Substitutions in a minibinder against an Acetobacter DUF5071 protein

The target was a DUF5071 domain-containing protein from Acetobacter.

Target sequence: MKPVPASVFPLPFPDYKTETDKAVAIVKLGWPAVEPVLQHIVDWVSDRNDPVAHVFAPFLIDIGLPAALHIATALAGYDGWRKYTLLVDVVANSPQLAGVLRRELEMLAICPTENDAREEVAIQAREILHSMKS

Starting binder (73 residues): MSELKKIVEESMKKVLEKGGGTEEDLYAVVLDIFREAKEEIRKEVKDEEEYERRAEEIVIVMSKELKEFLEKQ

Predicted starting complex, target first:
């Protein structure tokens, strides 16, 4: 399989939360073409109220494992709402991602930061872990 | 950074040498390497934004290395 051109991502990336047409065009390229911007895609799933996040979240579920590293990075960050959004809208809906991110889920459940506690991140992490036990 | 790429590549090769290694096994190994790298950054960096920025730089490198490795299969 030939790589995507390394020097330039071919499509404009959203700058505003309402530019869903740009997000739709990007997800149509799919994995692995989106690899150069995959971190940016995960960054946009920071607020579940954003229309662009509604386009990117299902895409992350669909591609699965390639998103895991980028999601793990976000789950280690300081932004509790971003973590909550990724758990609820992506990880909870992907057994594959939940499985590989189990260690991150366990840490969020046991050792939430103050920001995590404020956004109920630990509750959501526990819910995902419980769903995996069956 | 060049040391990180080498570690990732060597670890993925070891998974394949075992036979029966899955794509999920490759991601699991790469995640473990990432977790160790994050712990080292945490020791050096107290600022949360700088820690997150440093961790994202590592993920971008590791994600690209993993993609390139899979393309060679």
């Amino acid at each position: 399989m030939k790589p995507v051109p390394a020097s330039v991502f071919p499509l404009p990336f959203p700058d505003y939360k309402t530019e869903t047409d740009k997000a739709v065009a990007i997800v149509k390229l799919g994995w692995p073409a989106v690899e150069p911007v995959l971190q940016h895609i995960v960054d946009w799933v920071s607020d579940r109220n954003d229309p662009v996040a509604h386009v990117f979240a299902p895409f992350l579920i669909d591609i699965g494992l390639p998103a895991a590293l980028h999601i793990a990075t976000a789950l280690a960050g300081y932004d509790g709402w971003r973590k909550y959004t990724l758990l609820v809208d992506v990880v909870a809906n992907s057994p594959q991602l939940a499985g590989v991110l189990r260690r991150e889920l366990e840490m969020l459940a046991i050792c939430p930061t103050e920001n995590d506690a404020r956004e109920e991140v630990a509750i959501q992490a526990r819910e995902i872990l419980h769903s995996m036990k069956s | 950074m060049s040391e990180l790429k080498k570690i990732v590549e060597e670890s993925m090769k070891k998974v394949l040498e075992k036979g029966g290694g899955t794509e999920e096994d490759l991601y699991a190994v790469v995640l473990d390497i990432f977790r160790e790298a994050k712990e080292e950054i945490r020791k050096e960096v107290k600022d949360e934004e700088e820690y997150e920025r440093r961790a994202e730089e590592i993920v971008i490198v590791m994600s690209k290395e993993l993609k390139e490795f899979l393309e060679k299969q």

Every structure and binding outcome described here was computed, and none was measured.

Variant 1. With threonine in place of Glu49, proline in place of Val59 and histidine in place of Ile60, predicted affinity fell below that of the parent, the starting binder. In the binder's third helix, Pro59 still lay against target Leu69, His70 and Thr73, and His60 added a hydrogen bond to target Gln39. Thr49 made no lasting contact. A mid-helix proline may have strained the backbone, but the three effects could not be separated.

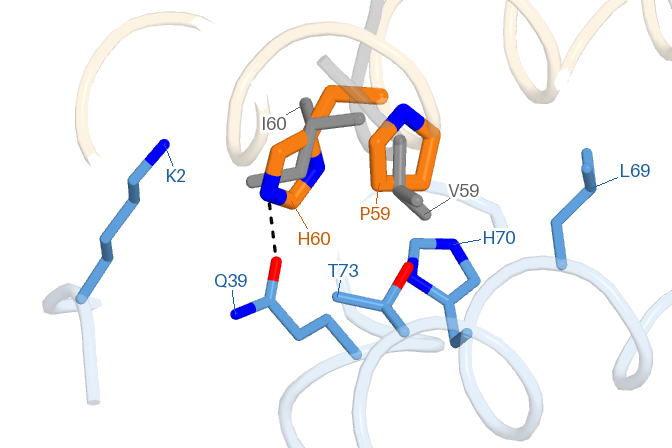
Pro59 and His60 near target Gln39, Leu69, His70 and Thr73, with old side chains in gray, new ones in orange and target residues in blue. Each close-up shows one of several predicted models, with close polar atoms joined by dashes; the description keeps to bonds found in a majority of the models.

Variant 2. Phenylalanine in place of Lys38 improved predicted binding. The lysine, in the binder's second helix, had rested on target Ala76, whereas the ring covered both Ala76 and Thr73, probably a better match for these small, uncharged side chains. Binder Arg42 gained a hydrogen bond to the backbone of target Ala76, although binder Phe34 lost target Ala72 and Thr73. This variant became the parent.

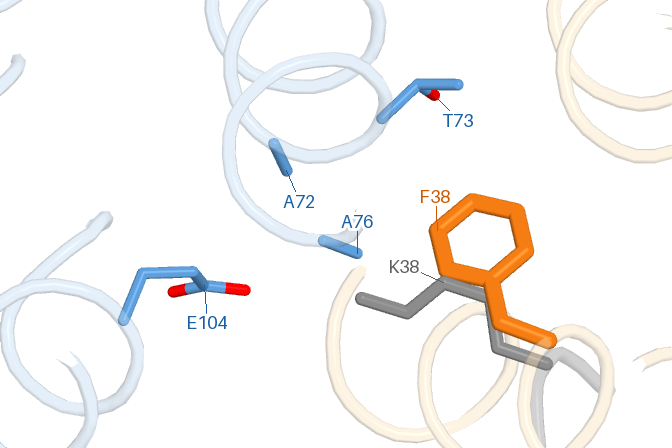
Phenylalanine in place of Lys38, with target Ala72, Thr73, Ala76 and Glu104.

Variant 3. Given leucine in place of Tyr27, the variant was expected to bind far more weakly than the parent. The tyrosine, in the second helix, had spanned target Leu65, Pro66 and Leu69. Leucine reached only the two leucines, and binder Leu31 lost target Val100. Hydrophobicity alone therefore seemed insufficient at this patch.

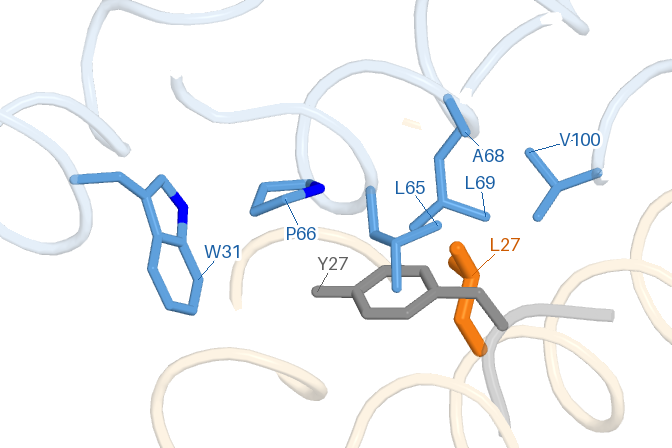
Leucine in place of Tyr27, with target Leu65, Pro66, Leu69 and Val100.

Variant 4. When the binder carried histidine in place of Lys64, its predicted affinity held steady. The lysine, in the third helix, had bonded to target Glu35 through the backbone. Histidine both hydrogen-bonded to Glu35 and lay against it, but binder Ser63 lost its own bond to that residue, so the changes may have canceled. The parent was retained.

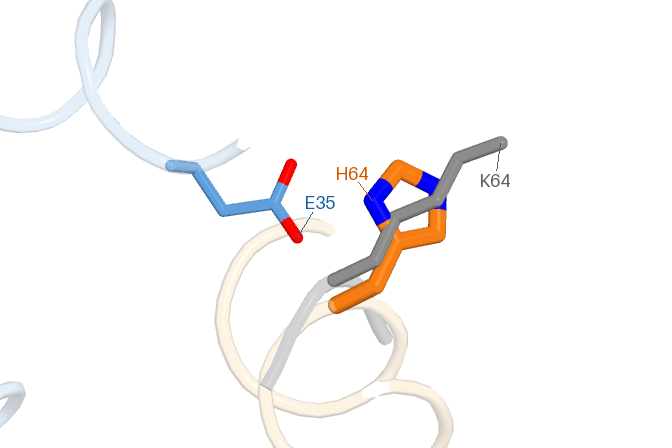
Histidine in place of Lys64, beside target Glu35.

Variant 5. Arginine in place of Ile60 reduced predicted binding, and the substitution was dropped. Isoleucine had sat against target Gln39, whereas arginine only grazed target Glu35 and formed no salt bridge. Binder Glu56 also lost contact with Gln39. A compact nonpolar side chain appeared to fit here better than a long charged one.

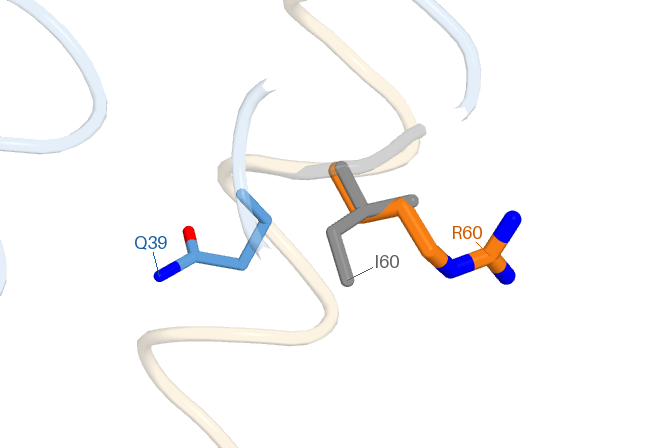
Arginine in place of Ile60, near target Gln39.

Variant 6. Given phenylalanine in place of Tyr27 and tyrosines in place of Arg35 and Glu56, the variant was expected to fall far short of the parent. Phe27 kept target Leu65 and reached Val100 but left Pro66 and Leu69. Tyr35 lay on target Arg103 and Met107, giving up the arginine's salt bridge to target Glu104, while Tyr56 touched target Met1, Gln39 and Thr73. The added aromatic contacts apparently did not offset the losses, though no single substitution could be blamed.

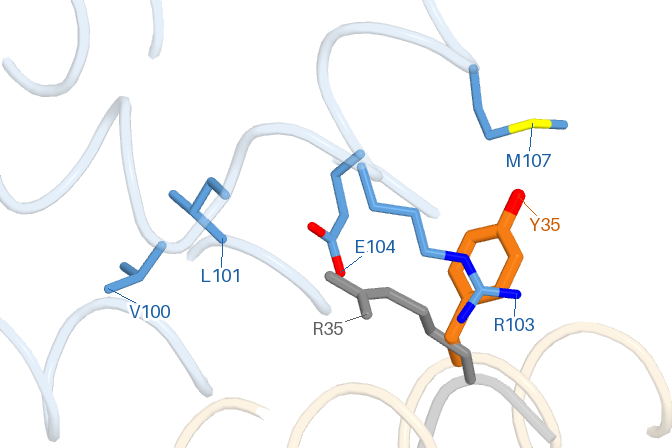
Tyrosine in place of Arg35, with target Val100, Arg103, Glu104 and Met107.

Variant 7. With histidine in place of Tyr27, isoleucine in place of Leu31 and glutamate in place of Arg35, predicted affinity dropped sharply. The complex could not be modeled with confidence, so the new contacts were unknown. In the parent, Leu31 had nestled among target Ala68, Leu69, Val100 and Leu101, between the contacts of Tyr27 and Arg35. Disturbing this whole face of the second helix, while bringing a negative charge toward target Glu104, was a plausible cause.

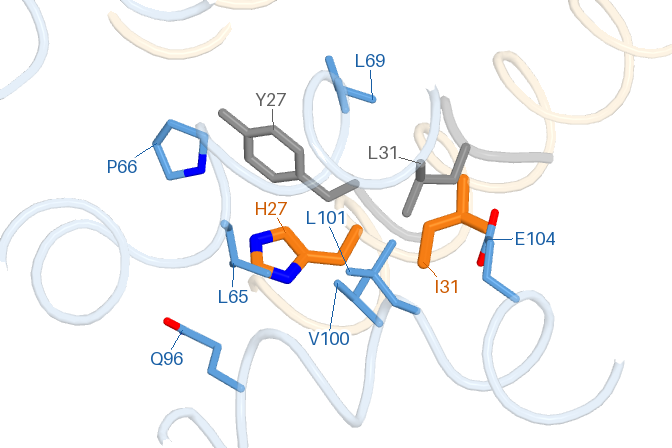
His27 and Ile31, with the variant laid onto the parent's pose, near target Leu65, Pro66, Leu69, Val100 and Leu101.

Variant 8. Aspartate in place of Glu52 improved predicted binding. Both residues, in the third helix, lay against the target's Gly77–Tyr78 loop and hydrogen-bonded to the Tyr78 backbone. The new contacts arose elsewhere: binder Glu48 bonded to target Asn115, binder Tyr51 met target Gly77, and binder Glu56 met target Met1. The shorter side chain may have let the helix settle closer. This variant became the parent.

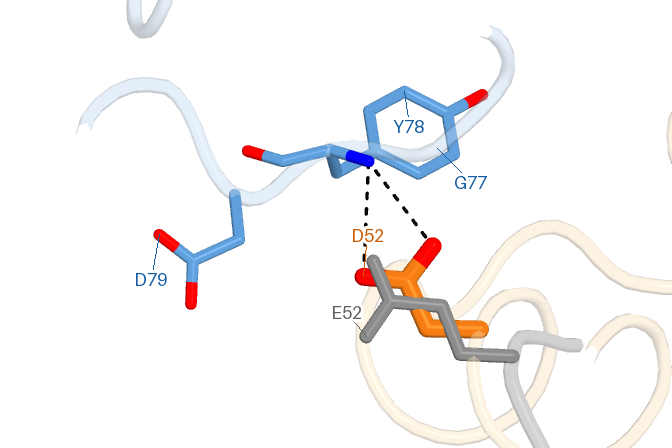
Aspartate in place of Glu52, with target Gly77, Tyr78 and Asp79.

Variant 9. Given proline in place of Glu48, the variant was expected to bind less well than the parent. Proline, near the start of the third helix, preserved the contact with target Tyr78 but could not make the glutamate's hydrogen bond to target Asn115. That loss may have mattered in this parent, which was kept.

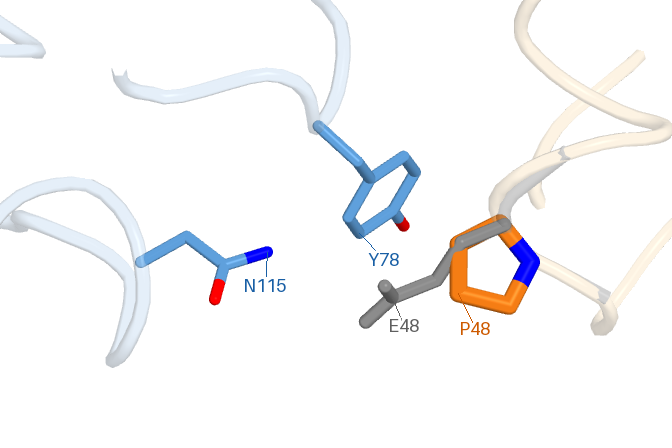
Proline in place of Glu48, with target Tyr78 and Asn115.

Variant 10. When the binder carried arginine in place of Val59, its predicted affinity fell steeply. Arginine kept the valine's contacts with target Leu69, His70 and Thr73 and added hydrogen bonds to target Gln39 and His70. Binder Tyr51 and Asp52 lost some packing against the target's Gly77–Tyr78 loop, but the contacts did not account for so large a decline. The parent was unchanged.

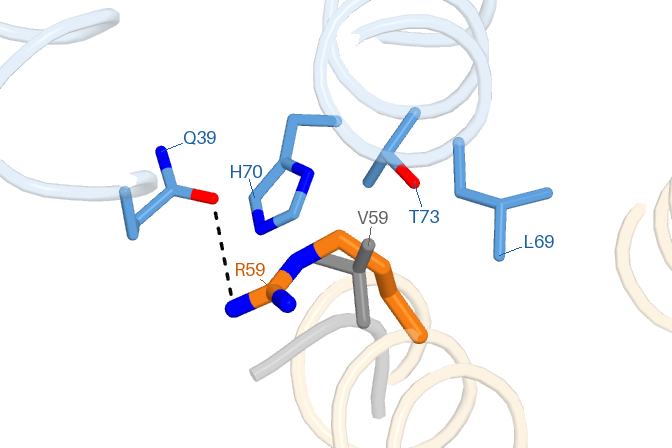
Arginine in place of Val59, with target Gln39, Leu69, His70 and Thr73.

Variant 11. Glycine in place of Glu24, aspartate in place of Lys64 and proline in place of Lys67 together greatly reduced predicted binding. Gly24 retained only a trace of the contact with target Leu65, and Asp64 brought a negative charge next to target Glu35. Pro67 kept the lysine's contacts with target Trp31, Pro32 and Glu35. Charge repulsion and the poor helix-forming tendencies of glycine and proline could each have contributed.

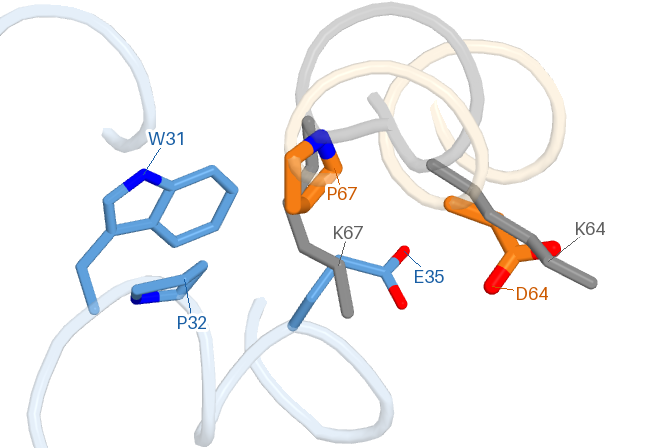
Proline in place of Lys67 and aspartate in place of Lys64, with target Trp31, Pro32 and Glu35.

Variant 12. Given leucine in place of Glu23, the variant was expected to roughly equal the parent, which was retained. At the start of the second helix, leucine turned a marginal contact with target Leu65 into a firm one. Binder Phe38, Tyr51 and Ile60, however, lost target Ala76, Gly77 and Met1, respectively, possibly offsetting the hydrophobic gain.

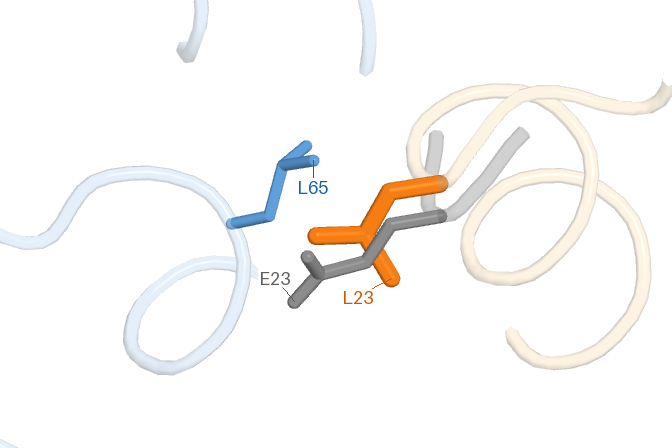
Leucine in place of Glu23, beside target Leu65.

Variant 13. With glutamate in place of Ile60, predicted affinity declined. Glutamate still touched target Gln39, but both it and binder Glu56 were out of contact with target Met1, which they had reached through positions 60 and 56 in the parent. Together with the arginine variant, this suggested that position 60 preferred a nonpolar residue to either charge. Isoleucine was kept.

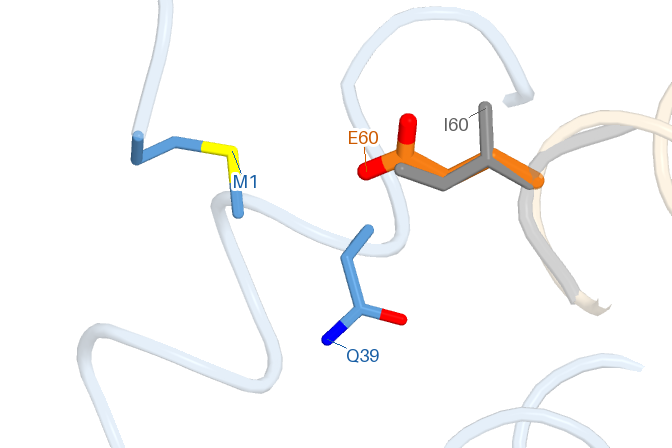
Glutamate in place of Ile60, with target Met1 and Gln39.

Variant 14. Histidine in place of Glu56 weakened predicted binding and was not carried forward. The local changes looked favorable, since histidine kept target Met1 and Gln39, hydrogen-bonded to Gln39 and removed a negative charge from beside target Asp43. The cost may have lain farther away, where binder Arg42 and Glu48 lost their hydrogen bonds to target Tyr78 and Asn115.

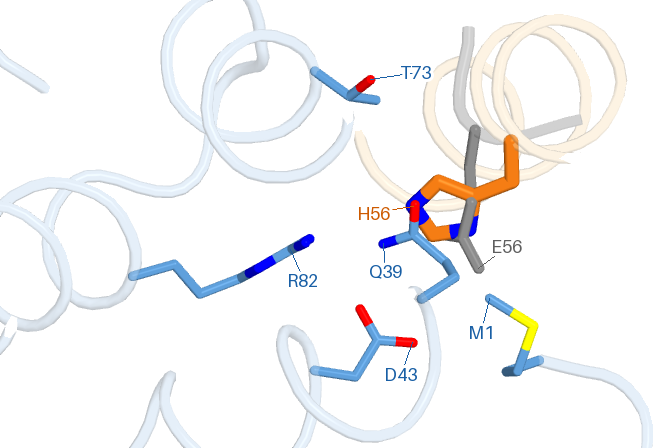
Histidine in place of Glu56, with target Met1, Gln39, Asp43 and Arg82.

Variant 15. Given lysine in place of Val59, the variant was expected to bind much more weakly than the parent. Lysine hydrogen-bonded to target Gln39 and kept His70 and Thr73, but it left target Leu69 and placed its charge near target Arg82. Binder Tyr27 also lost Leu69. As with arginine, a long basic side chain seemed poorly accommodated among this parent's other residues.

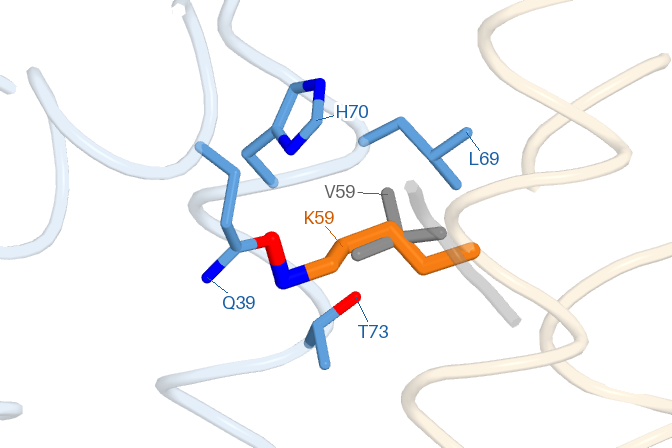
Lysine in place of Val59, with target Gln39, Leu69, His70 and Thr73.

Variant 16. When the binder carried threonine in place of Tyr27, arginine in place of Tyr51 and glutamine in place of Ala55, its predicted affinity fell far below the parent's. Thr27 held only target Leu65, giving up Pro66 and Leu69. Arg51 did not reproduce the tyrosine's contacts with target Gly77 and Tyr78, and Gln55 merely brushed target Thr73, Ala76 and Gly77. Removing aromatic rings from two separate patches was a likely cause, though their shares were unresolved.

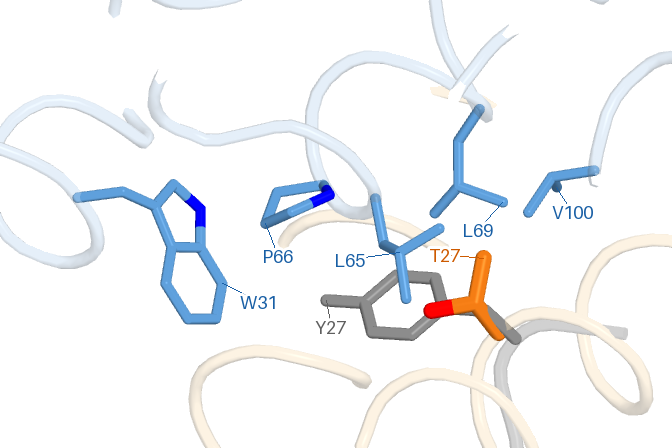
Threonine in place of Tyr27, with target Leu65, Pro66 and Leu69.

Variant 17. Glutamine in place of Phe34, proline in place of Glu48 and arginine in place of Val59 together improved predicted binding. Phe34 had lain on target Leu69, whereas Gln34 hydrogen-bonded to that residue's backbone and to target Thr73. Pro48 kept target Tyr78 without the bond to Asn115, and Arg59 again bonded to target Gln39 and His70. Both Pro48 and Arg59 had been unfavorable alone. A slimmer, polar residue at position 34 may have made room for the arginine, as both positions contacted target Leu69, but Gln34 was never tested separately. All three substitutions were kept.

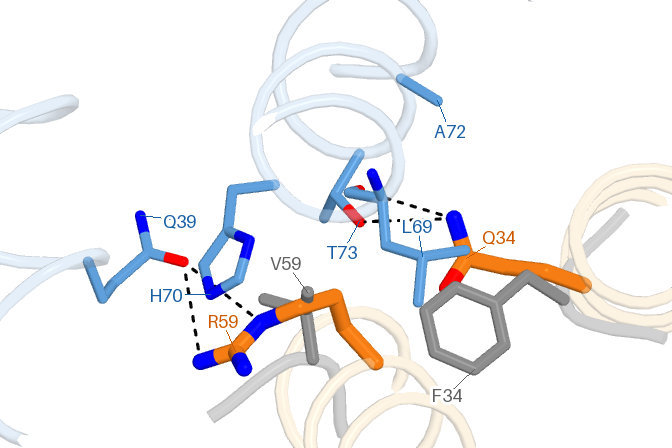
Arginine in place of Val59 and glutamine in place of Phe34, with target Gln39, Leu69, His70 and Thr73.

Variant 17 was the best design overall. It differed from the starting binder at Gln34, Phe38, Pro48, Asp52 and Arg59, had a confidently modeled interface and was predicted to bind far better.

Final binder: MSELKKIVEESMKKVLEKGGGTEEDLYAVVLDIQREAFEEIRKEVKDPEEYDRRAEEIRIVMSKELKEFLEKQ

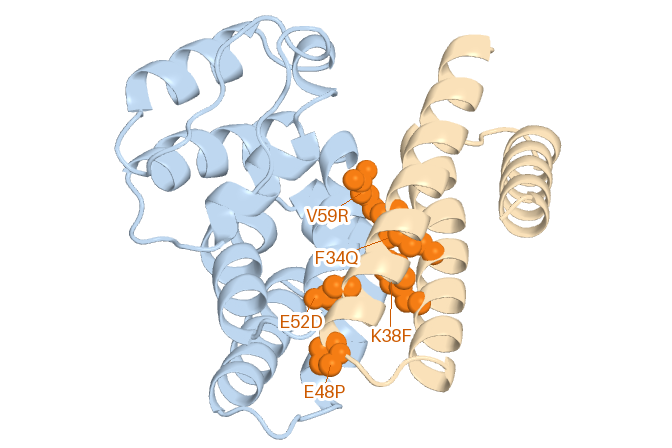
The final complex, with the target in pale blue, the binder in pale orange and side chains that differ from the start as orange spheres.

The predictions favored a binder whose second helix covered the target's hydrophobic patch, with tyrosine at position 27 across target Leu65, Pro66 and Leu69, and leucine at 31 against target Ala68, Leu69, Val100 and Leu101. Every variant that replaced Tyr27 fared far worse, although only leucine was tested alone. Further along, they favored an aromatic ring at 38 over target Thr73 and Ala76. The best design also retained binder Arg35, paired with target Glu104, and used binder Arg42 and Tyr51 to hold target Ala76 and Tyr78.

On the third helix, the predictions favored aspartate at 52, glutamate at 56 and nonpolar isoleucine at 60, while binder Lys67 formed a salt bridge with target Glu35. Arginine at 59, bonded to target Gln39 and His70, was favored only in the company of Gln34 and Pro48. The predictions argued against a lone basic substitution at 59, either charge at 60 and, less certainly, mid-helix prolines or an acidic residue facing target Glu35 or Glu104.